Reading a glycine-rich loop site on a PEP-CTERM protein

Let me start with a lysine. It sits just after three glycines in a row and an isoleucine, on a loop of our target, and it offers a binder a clear positive charge in a stretch with few large side chains. The target is a PEP-CTERM sorting domain-containing protein from unclassified Symploca, and the sequence shown may be only one domain of it. Every structure and every binding effect in this talk was computed; nothing was measured.

Target sequence: MTIHMKLISSLSSILTAGGVTLAVTGMPAQAFNLNMTNTSNNGAVNVAPQLTVDVNDIGSGQVEFKFNNTGSVDPASITAVYFGKGSNFSDVFSFDSIVNSSGVKFSDGASPKNPGGGIKWNSGFAADADSPKGFNKNGIDVGESLAIKFDLNSGFSFTDVEDGFASDDLSIAMHVQSIGGSGGFSDWFQSNPPVNPPAVPEPLTFLGSAVALGFGAIFKKEYSKKQNKSKAKA

The binder is a 71-residue helical minibinder, and this is the starting design.

Starting design: MTKEEKIEEIIKQFEELAKPFPILGKDTAEQLEDNIDDPKSAIDILEDFIDNTGGKAKVVDVLIEKLKELL

Co-folded model of the target and the binder:
Amino acid sequence: MTIHMKLISSLSSILTAGGVTLAVTGMPAQAFNLNMTNTSNNGAVNVAPQLTVDVNDIGSGQVEFKFNNTGSVDPASITAVYFGKGSNFSDVFSFDSIVNSSGVKFSDGASPKNPGGGIKWNSGFAADADSPKGFNKNGIDVGESLAIKFDLNSGFSFTDVEDGFASDDLSIAMHVQSIGGSGGFSDWFQSNPPVNPPAVPEPLTFLGSAVALGFGAIFKKEYSKKQNKSKAKA
Amino acid sequence: MTKEEKIEEIIKQFEELAKPFPILGKDTAEQLEDNIDDPKSAIDILEDFIDNTGGKAKVVDVLIEKLKELL
């Protein structure tokens, strides 16, 4: 049947140690997706539907975040990506590498350092497009993608990561510029909870439970700090 | 004056210049406060503000020039 021939051909090209590839198609690696919500609403066009993040357990204690711009709504360029919330992210992950693609060039560190557009957390890691930015330059333009790899720190699992995004203790933000093309507007986007998160977050790891509780405490601290800063400026 | 104190003064001046754009201006001022210790971030934040006004807030360029002196 043509379907069997397609599967065999695809798995043969991968040939992970001879024939294992067919067994792997029946056992998917752990993965989830994040859709985005526009938090700034600066213009009439909302490109959130064309922005997605694929989060994959790629083995050896590594997690890959793949940022996609499908272009289904409008021309746009993802120029910066932010991983939150603060130490909630950096306690779970150690940066490994940025996997640039044709026409996409990011480096670690971003300017601005933290997301805007109503997003109230500090980044734990960020990356932005190398100069030049803008439409059809180094950003993630229509039909392009960028992957960023992290090592999970000791005591954390991929399930802990998914649970963190489901509880909003972990979050991703994007700065998207040139919406509508050259000279276009910009907006800020924040990740939604994963599609089909685990029904029961695993409570069997003490570190996983401690991370979830720590996320909540850190978030409260950041919120209170911003309120006090406004009063201190008076 | 420290860099942070100079940026705080620039935020106050920005709030005056951004009055014609109260929603975008408030969001931008909050973002500037969240990046108070980094003149490079402040420059990028103000440039994005100008772009999102379609260039109508180009007067804010005077603040960008002040921030460049802190780099």

That lysine is the target's Lys120, and in the starting model the binder's Glu30 forms a salt bridge with it. Also on helix 2, Gln31 and Asn35 meet the loop from Lys113 to Gly116. Helix 3 covers Ser111 and Pro112 with Lys40, Ser41, Asp44 and Ile45, then reaches His175, Ser186 and Asn42 through Asp48 and Asn52. Each design below is compared with the running best, which at first is this one.

Design 1. The mutation is K40F, at the start of helix 3. Lys40 rests against the target's Ser111 and hydrogen-bonds it through its own backbone. The K40F variant should bind the target far less tightly than the running best, which stays in place. The model finds no dependable placement for it, so there are no new contacts to read. One possible reason is the loss of lysine's positive charge, though the contacts do not show what that charge was doing.

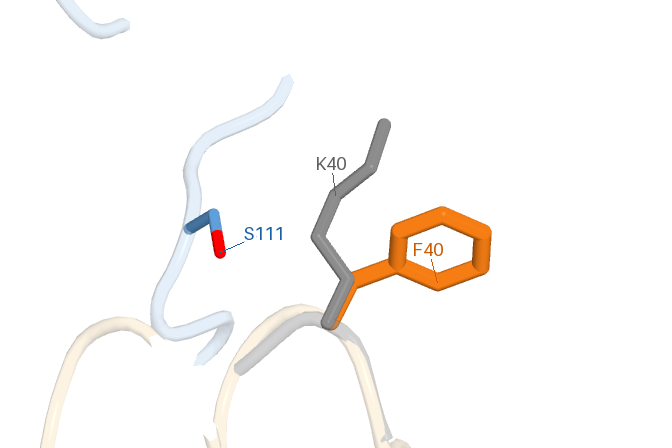
K40F laid onto the earlier design's pose, with the old side chain gray, the new one orange and the target's Ser111 blue. Dashes in these pictures mark polar contacts in a single prediction; a bond that most other predictions lack is treated as absent in the text.

Design 2. Two mutations come together, Q31M and V62I. Gln31, on helix 2, lies against the target's Gly116, while Val62, on helix 4, has no lasting contact with the target. The Q31M, V62I variant's affinity is estimated to be far lower than that of the running best, so we keep what we had. Again the pose is lost. Methionine gives up a polar amide beside a polar loop, which may matter, but the pair was not tested separately.

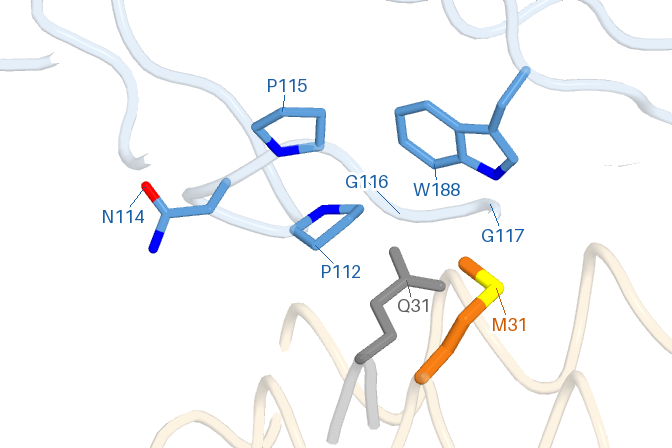
Q31M near the target's Asn114, Pro115 and Gly116.

Design 3. Next come D34E and N35T, neighbors on helix 2. Asp34 only grazes the target's Asn114; Asn35 uses its side chain to hydrogen-bond the backbone of Lys113 and Asn114. Predicted effect on affinity, D34E with N35T: strongly detrimental. The running best is unchanged. No reliable interface remains in the model. Threonine is shorter than asparagine and lacks its amide, a plausible cause, though D34E may share the blame.

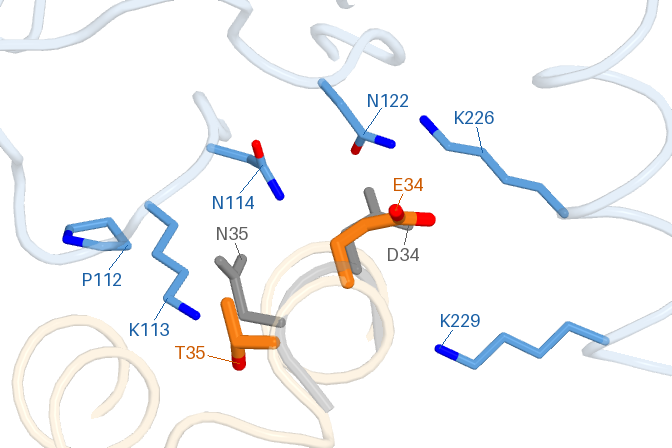
D34E and N35T laid onto the earlier design's pose, near the target's Lys113 and Asn114.

Design 4. Here K40L is paired with N52T, both on helix 3. Lys40 has the Ser111 contacts we have seen. Asn52 packs against the target's Asn42 and hydrogen-bonds Ser186, both side chain and backbone. The K40L, N52T variant is a drop; it is predicted to bind the target much worse. The earlier design carries on. With no trustworthy pose, we can only infer that losing the Asn52 amide hurts, and K40L could be just as responsible.

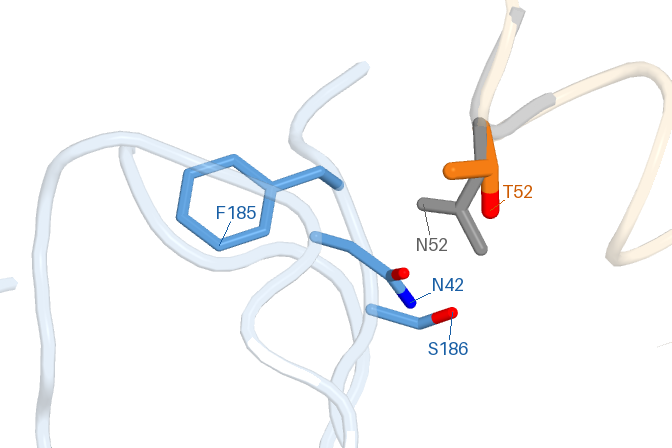
N52T laid onto the earlier design's pose, near the target's Asn42 and Ser186.

Design 5. A single mutation, D48E, in the middle of helix 3. Asp48 hydrogen-bonds two target residues, His175 and Ser186. By prediction, D48E renders the binder much less potent at binding the target, and the running best holds. The binding pose does not survive in the model. The charge is the same and only the length differs, so the extra carbon probably fits poorly in this spot.

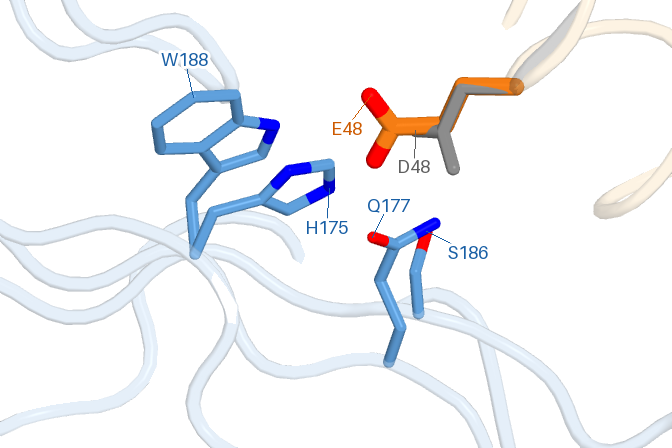
D48E laid onto the earlier design's pose, near the target's His175 and Ser186.

Design 6. The mutations are A18S, on helix 1, and G54K, in the loop after helix 3. Neither Ala18 nor Gly54 has a steady contact with the target. The A18S, G54K variant is predicted to bind more strongly, and it becomes the running best. Lys54 now hydrogen-bonds the backbone of the target's Gly183 and packs against Phe185, while Ser18 still touches nothing. Elsewhere, Gln31 gains a hydrogen bond to the backbone of Asn114 and contact with Pro115. The likely reason is that lysine has the reach glycine lacks, although the two mutations were not separated.

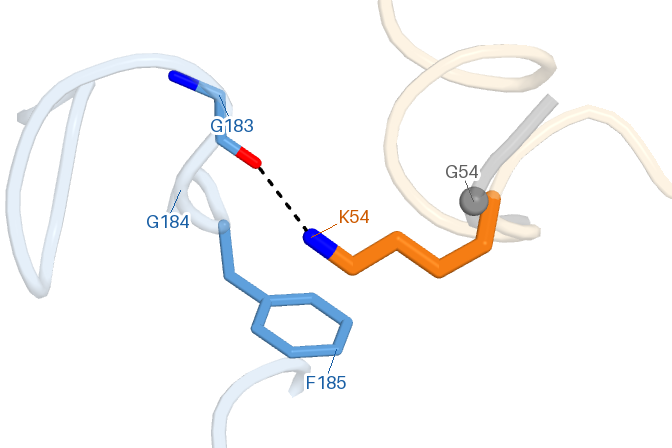
G54K near the target's Gly183, Gly184 and Phe185.

Design 7. D27F, alone, near the start of the target-facing stretch of helix 2. Asp27 makes only slight contact with the target's Gly117 and Gly118. The D27F variant should bind the target far more tightly than the running best, and it takes over that role. Phe27 now lies against Ser40, Gly117 and Gly118. A broad aromatic ring can probably cover this glycine surface in a way a small acid cannot.

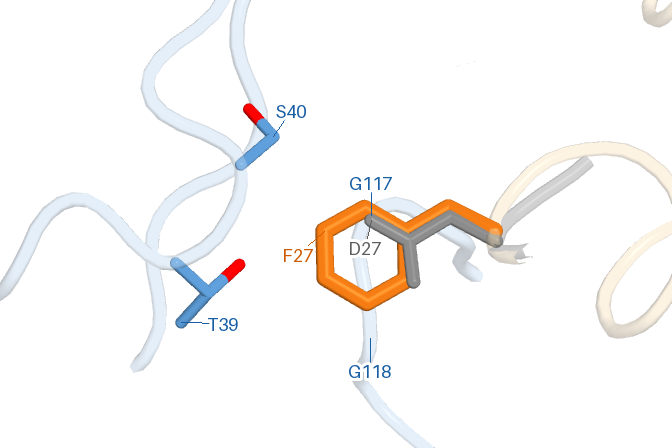
D27F near the target's Ser40, Gly117 and Gly118.

Design 8. E30Q and S41Y arrive together. Glu30 holds the salt bridge with Lys120. Ser41 packs against the target's Pro112, and its side chain hydrogen-bonds the backbone of Lys113. The double variant's affinity is estimated to be far lower than that of the running best, so the D27F design stays. The model no longer places the binder with confidence. Glutamine has no charge to offer Lys120, and that may be part of it; how much the bulky tyrosine adds is unknown.

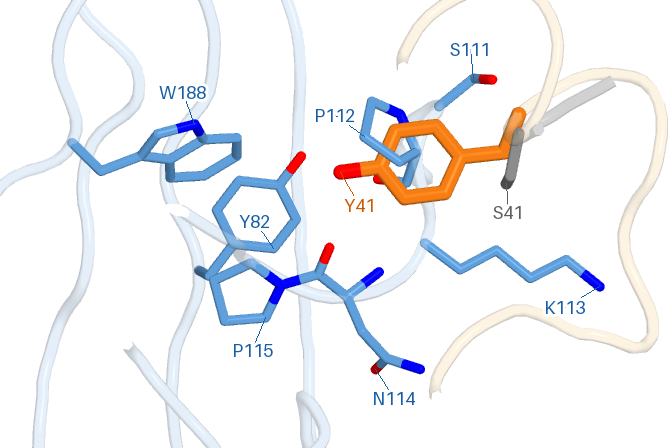
S41Y laid onto the earlier design's pose, near the target's Pro112 and Lys113.

Design 9. Now L24D with D34E, both on helix 2. Leu24 brushes the target's Asn42, and Asp34 hydrogen-bonds Asn114 through its backbone. Predicted effect on affinity, L24D with D34E: strongly detrimental. Nothing is carried forward. The pose dissolves, and the earlier contacts do not explain so large a loss. A charge replacing nonpolar Leu24 is one suspect, but the pair leaves it unproven.

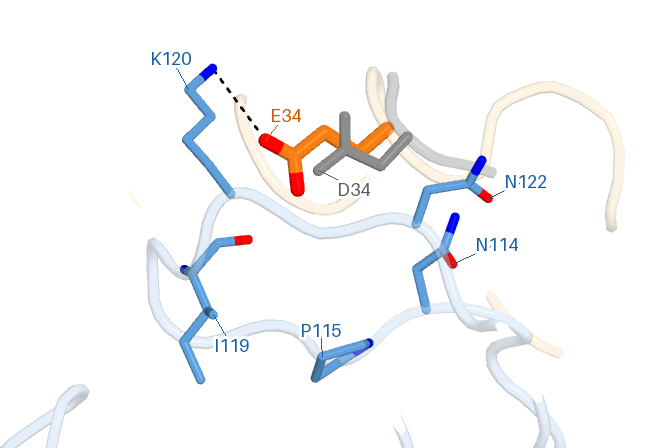
D34E near the target's Asn114 and Lys120.

Design 10. N52S returns to helix 3, this time with no companion. Asn52 still packs against Asn42 and hydrogen-bonds Ser186 at side chain and backbone. The N52S variant is a drop; it is predicted to bind the target much worse, and the running best remains. No stable placement is found. Serine is polar but shorter and without the amide, so it probably cannot replace what asparagine does here.

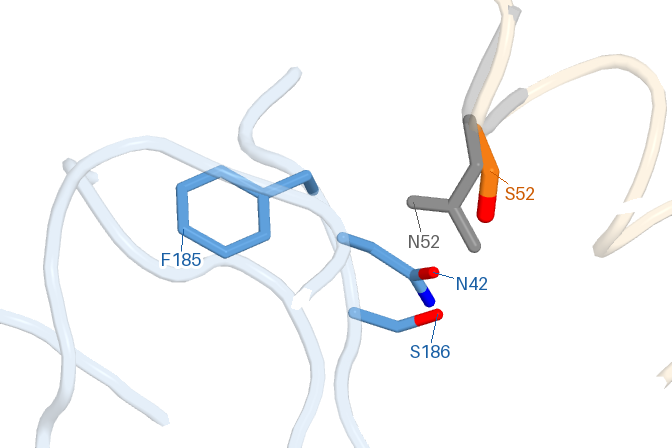
N52S laid onto the earlier design's pose, near the target's Asn42 and Ser186.

Design 11. Q31W, on its own. In the running best, Gln31 hydrogen-bonds the backbone of Asn114 and packs against Pro115 and Gly116. By prediction, Q31W renders the binder much less potent at binding the target, and it is set aside. The model gives no interface we can rely on. Tryptophan gives up the amide, which is probably costly beside this loop.

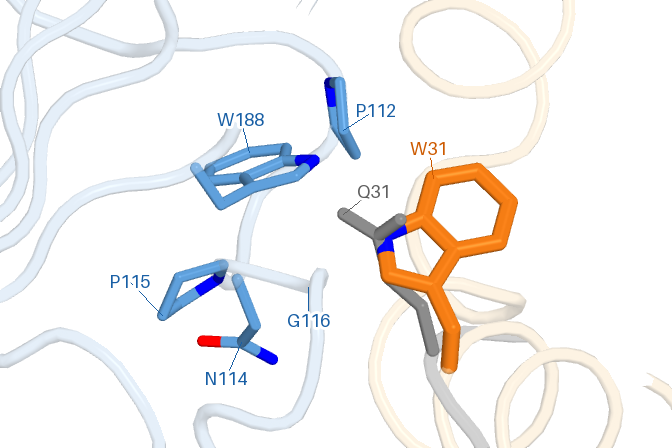
Q31W laid onto the earlier design's pose, near the target's Asn114, Pro115 and Gly116.

Design 12. E15I, on helix 1, and I23K, at the start of helix 2. Neither Glu15 nor Ile23 keeps a steady contact with the target. The E15I, I23K variant is expected to bind more strongly, and it is the new running best. Lys23 now hydrogen-bonds the backbone of the target's Ser40 and Asn41; Ile15 remains out of contact. A long polar side chain can plausibly reach backbone that isoleucine could not hydrogen-bond, though E15I may also contribute.

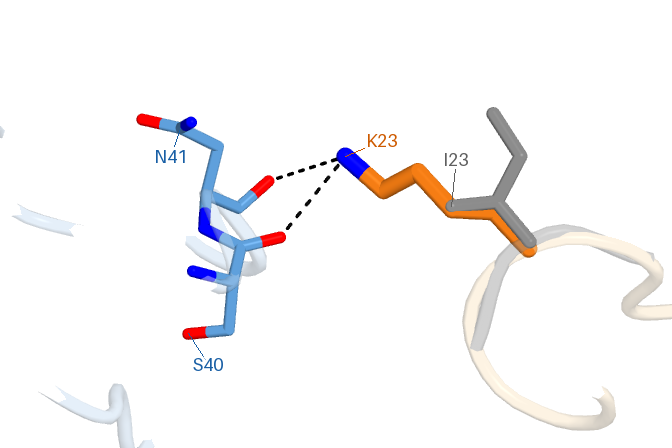
I23K near the target's Ser40 and Asn41.

Design 13. D38S, a single mutation in the loop between helices 2 and 3. Asp38 packs against the target's Lys113. The D38S variant should bind the target far less tightly than the running best, which stays. Ser38 has only a faint contact with Lys113. Losing a negative charge next to a lysine is the likely reason.

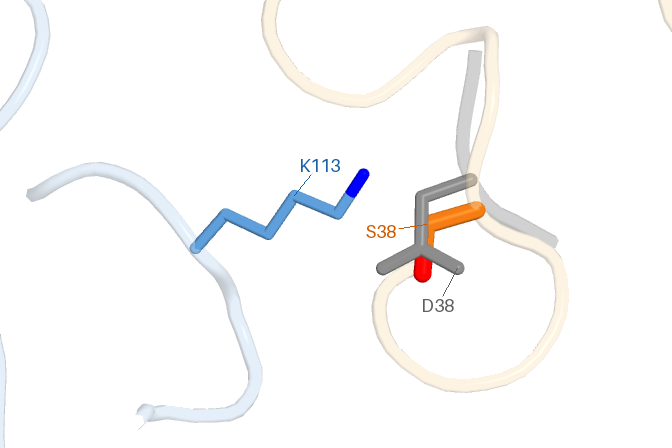
D38S near the target's Lys113.

Design 14. Q31V and N35D, together on helix 2. Gln31 has its contacts with Asn114, Pro115 and Gly116; Asn35 packs against Asn114 and hydrogen-bonds the backbone of Lys113 and Asn114. This variant's affinity is estimated to be far lower than that of the running best, and it is dropped. The pose is gone. Both mutations remove an amide that hydrogen-bonds the loop's backbone, which probably hurts, but their shares cannot be divided.

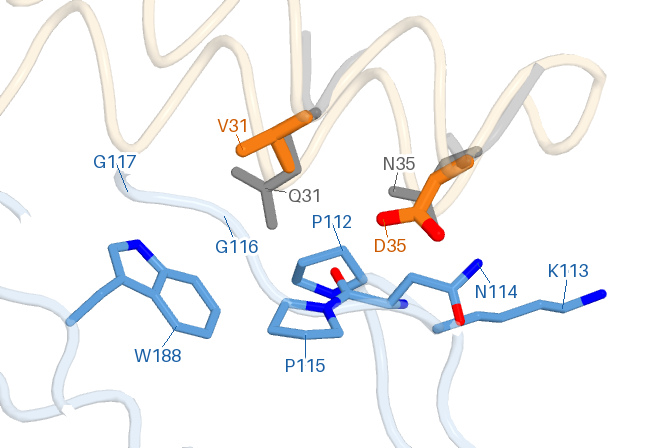
Q31V and N35D laid onto the earlier design's pose, near the target's Lys113, Asn114 and Pro115.

Design 15. K40Y, alone. In the current model Lys40 has only a light contact with Ser111. Predicted effect on affinity, K40Y: strongly detrimental. The running best stands. Tyr40 touches Ser111 just as lightly, so the local contact explains little. The losses are elsewhere: Lys23's bond to the Ser40 backbone, Phe27's contact with Gly118, and the salt bridge from Glu30 to Lys120. Perhaps the bulkier ring shifts the binder slightly.

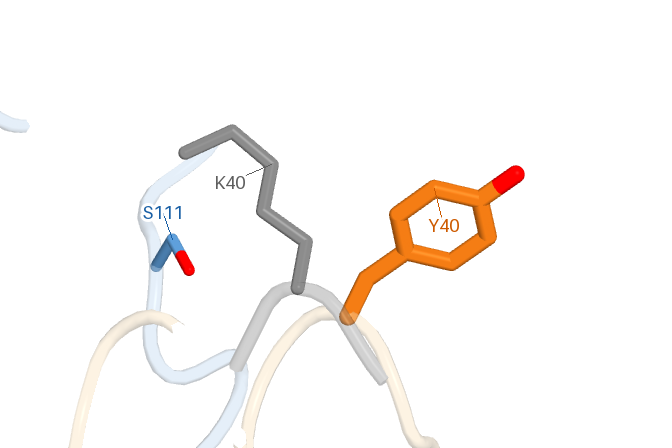
K40Y near the target's Ser111.

Design 16. F27Y joins D48W. Phe27 covers Ser40, Gly117 and Gly118, and Asp48 hydrogen-bonds His175 and Ser186. The F27Y, D48W variant is a drop; it is predicted to bind the target much worse, so we keep the running best. No credible pose comes back. Tryptophan cannot supply the acid that Asp48 provides, a likely cause, while the effect of F27Y by itself stays open.

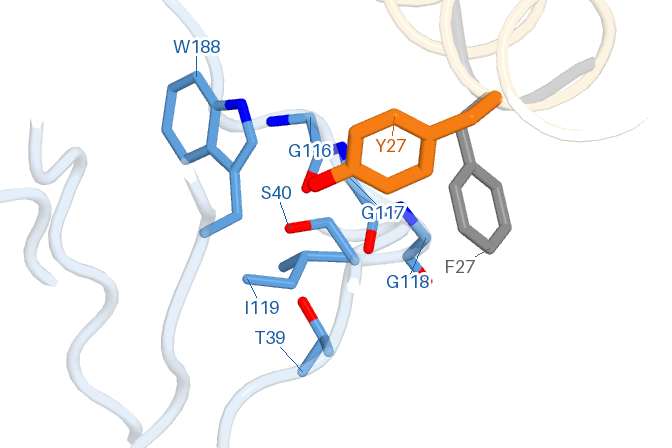
F27Y laid onto the earlier design's pose, near the target's Ser40, Gly117 and Gly118.

Design 17. F27W with Q31V, one helical turn apart. Phe27 sits over the glycines, and Gln31 holds the Asn114 backbone beside Pro115 and Gly116. By prediction, this pair renders the binder much less potent at binding the target, and it is not adopted. The model cannot settle the complex. Valine lacks Gln31's amide, which probably matters; whether tryptophan at 27 is harmful alone is not shown.

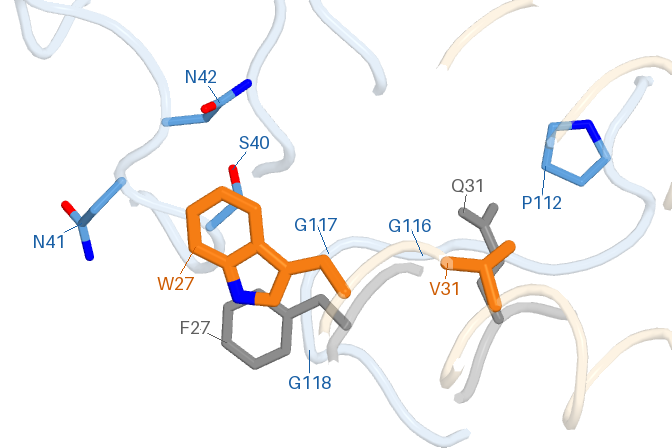
F27W and Q31V near the target's Ser40, Gly116, Gly117 and Gly118.

The best design overall is therefore the one from Design 12, carrying E15I, A18S, I23K, D27F and G54K. It is predicted to bind far better than the starting design.

Final design: MTKEEKIEEIIKQFIELSKPFPKLGKFTAEQLEDNIDDPKSAIDILEDFIDNTKGKAKVVDVLIEKLKELL

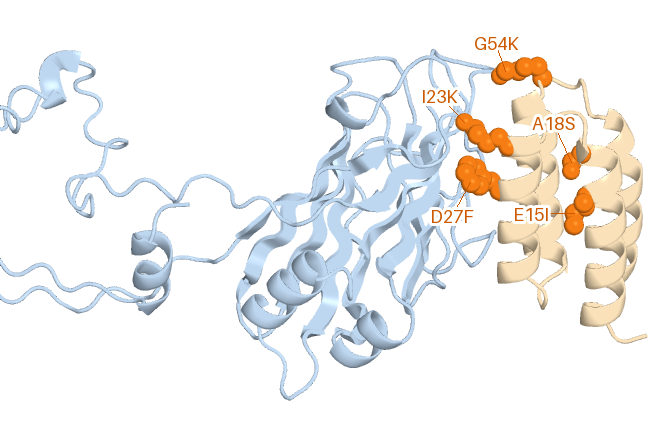
The whole final complex, target pale blue and binder pale orange, with the side chains that differ from the start as orange spheres.

So what does this target want from a binder? Over Ser40, Gly117 and Gly118, the predictions favor an aromatic at 27, and phenylalanine is the one with clear support. Along the loop from Lys113 to Gly116, they favor amides at 31 and 35. Every nonpolar replacement at 31 fares badly, including tryptophan alone; the evidence at 35 comes only from paired mutations. Near the target's lysines, they favor acids: Asp38 beside Lys113, and, with less certainty, Glu30 opposite Lys120. On helix 3, they favor aspartate at 48 and asparagine at 52, where even close relatives, glutamate and serine, fail alone. Lysine at 40 is also best kept, though its contacts do not say why. At the edges, long lysines at 23 and 54 appear to help by reaching exposed backbone, each seen only with a partner mutation. Asp44 and Ile45 meet Ser111 and Pro112 but were never varied, so their importance is untested. What to avoid, on these predictions, is trading the central polar side chains for greasy, bulky or merely similar ones.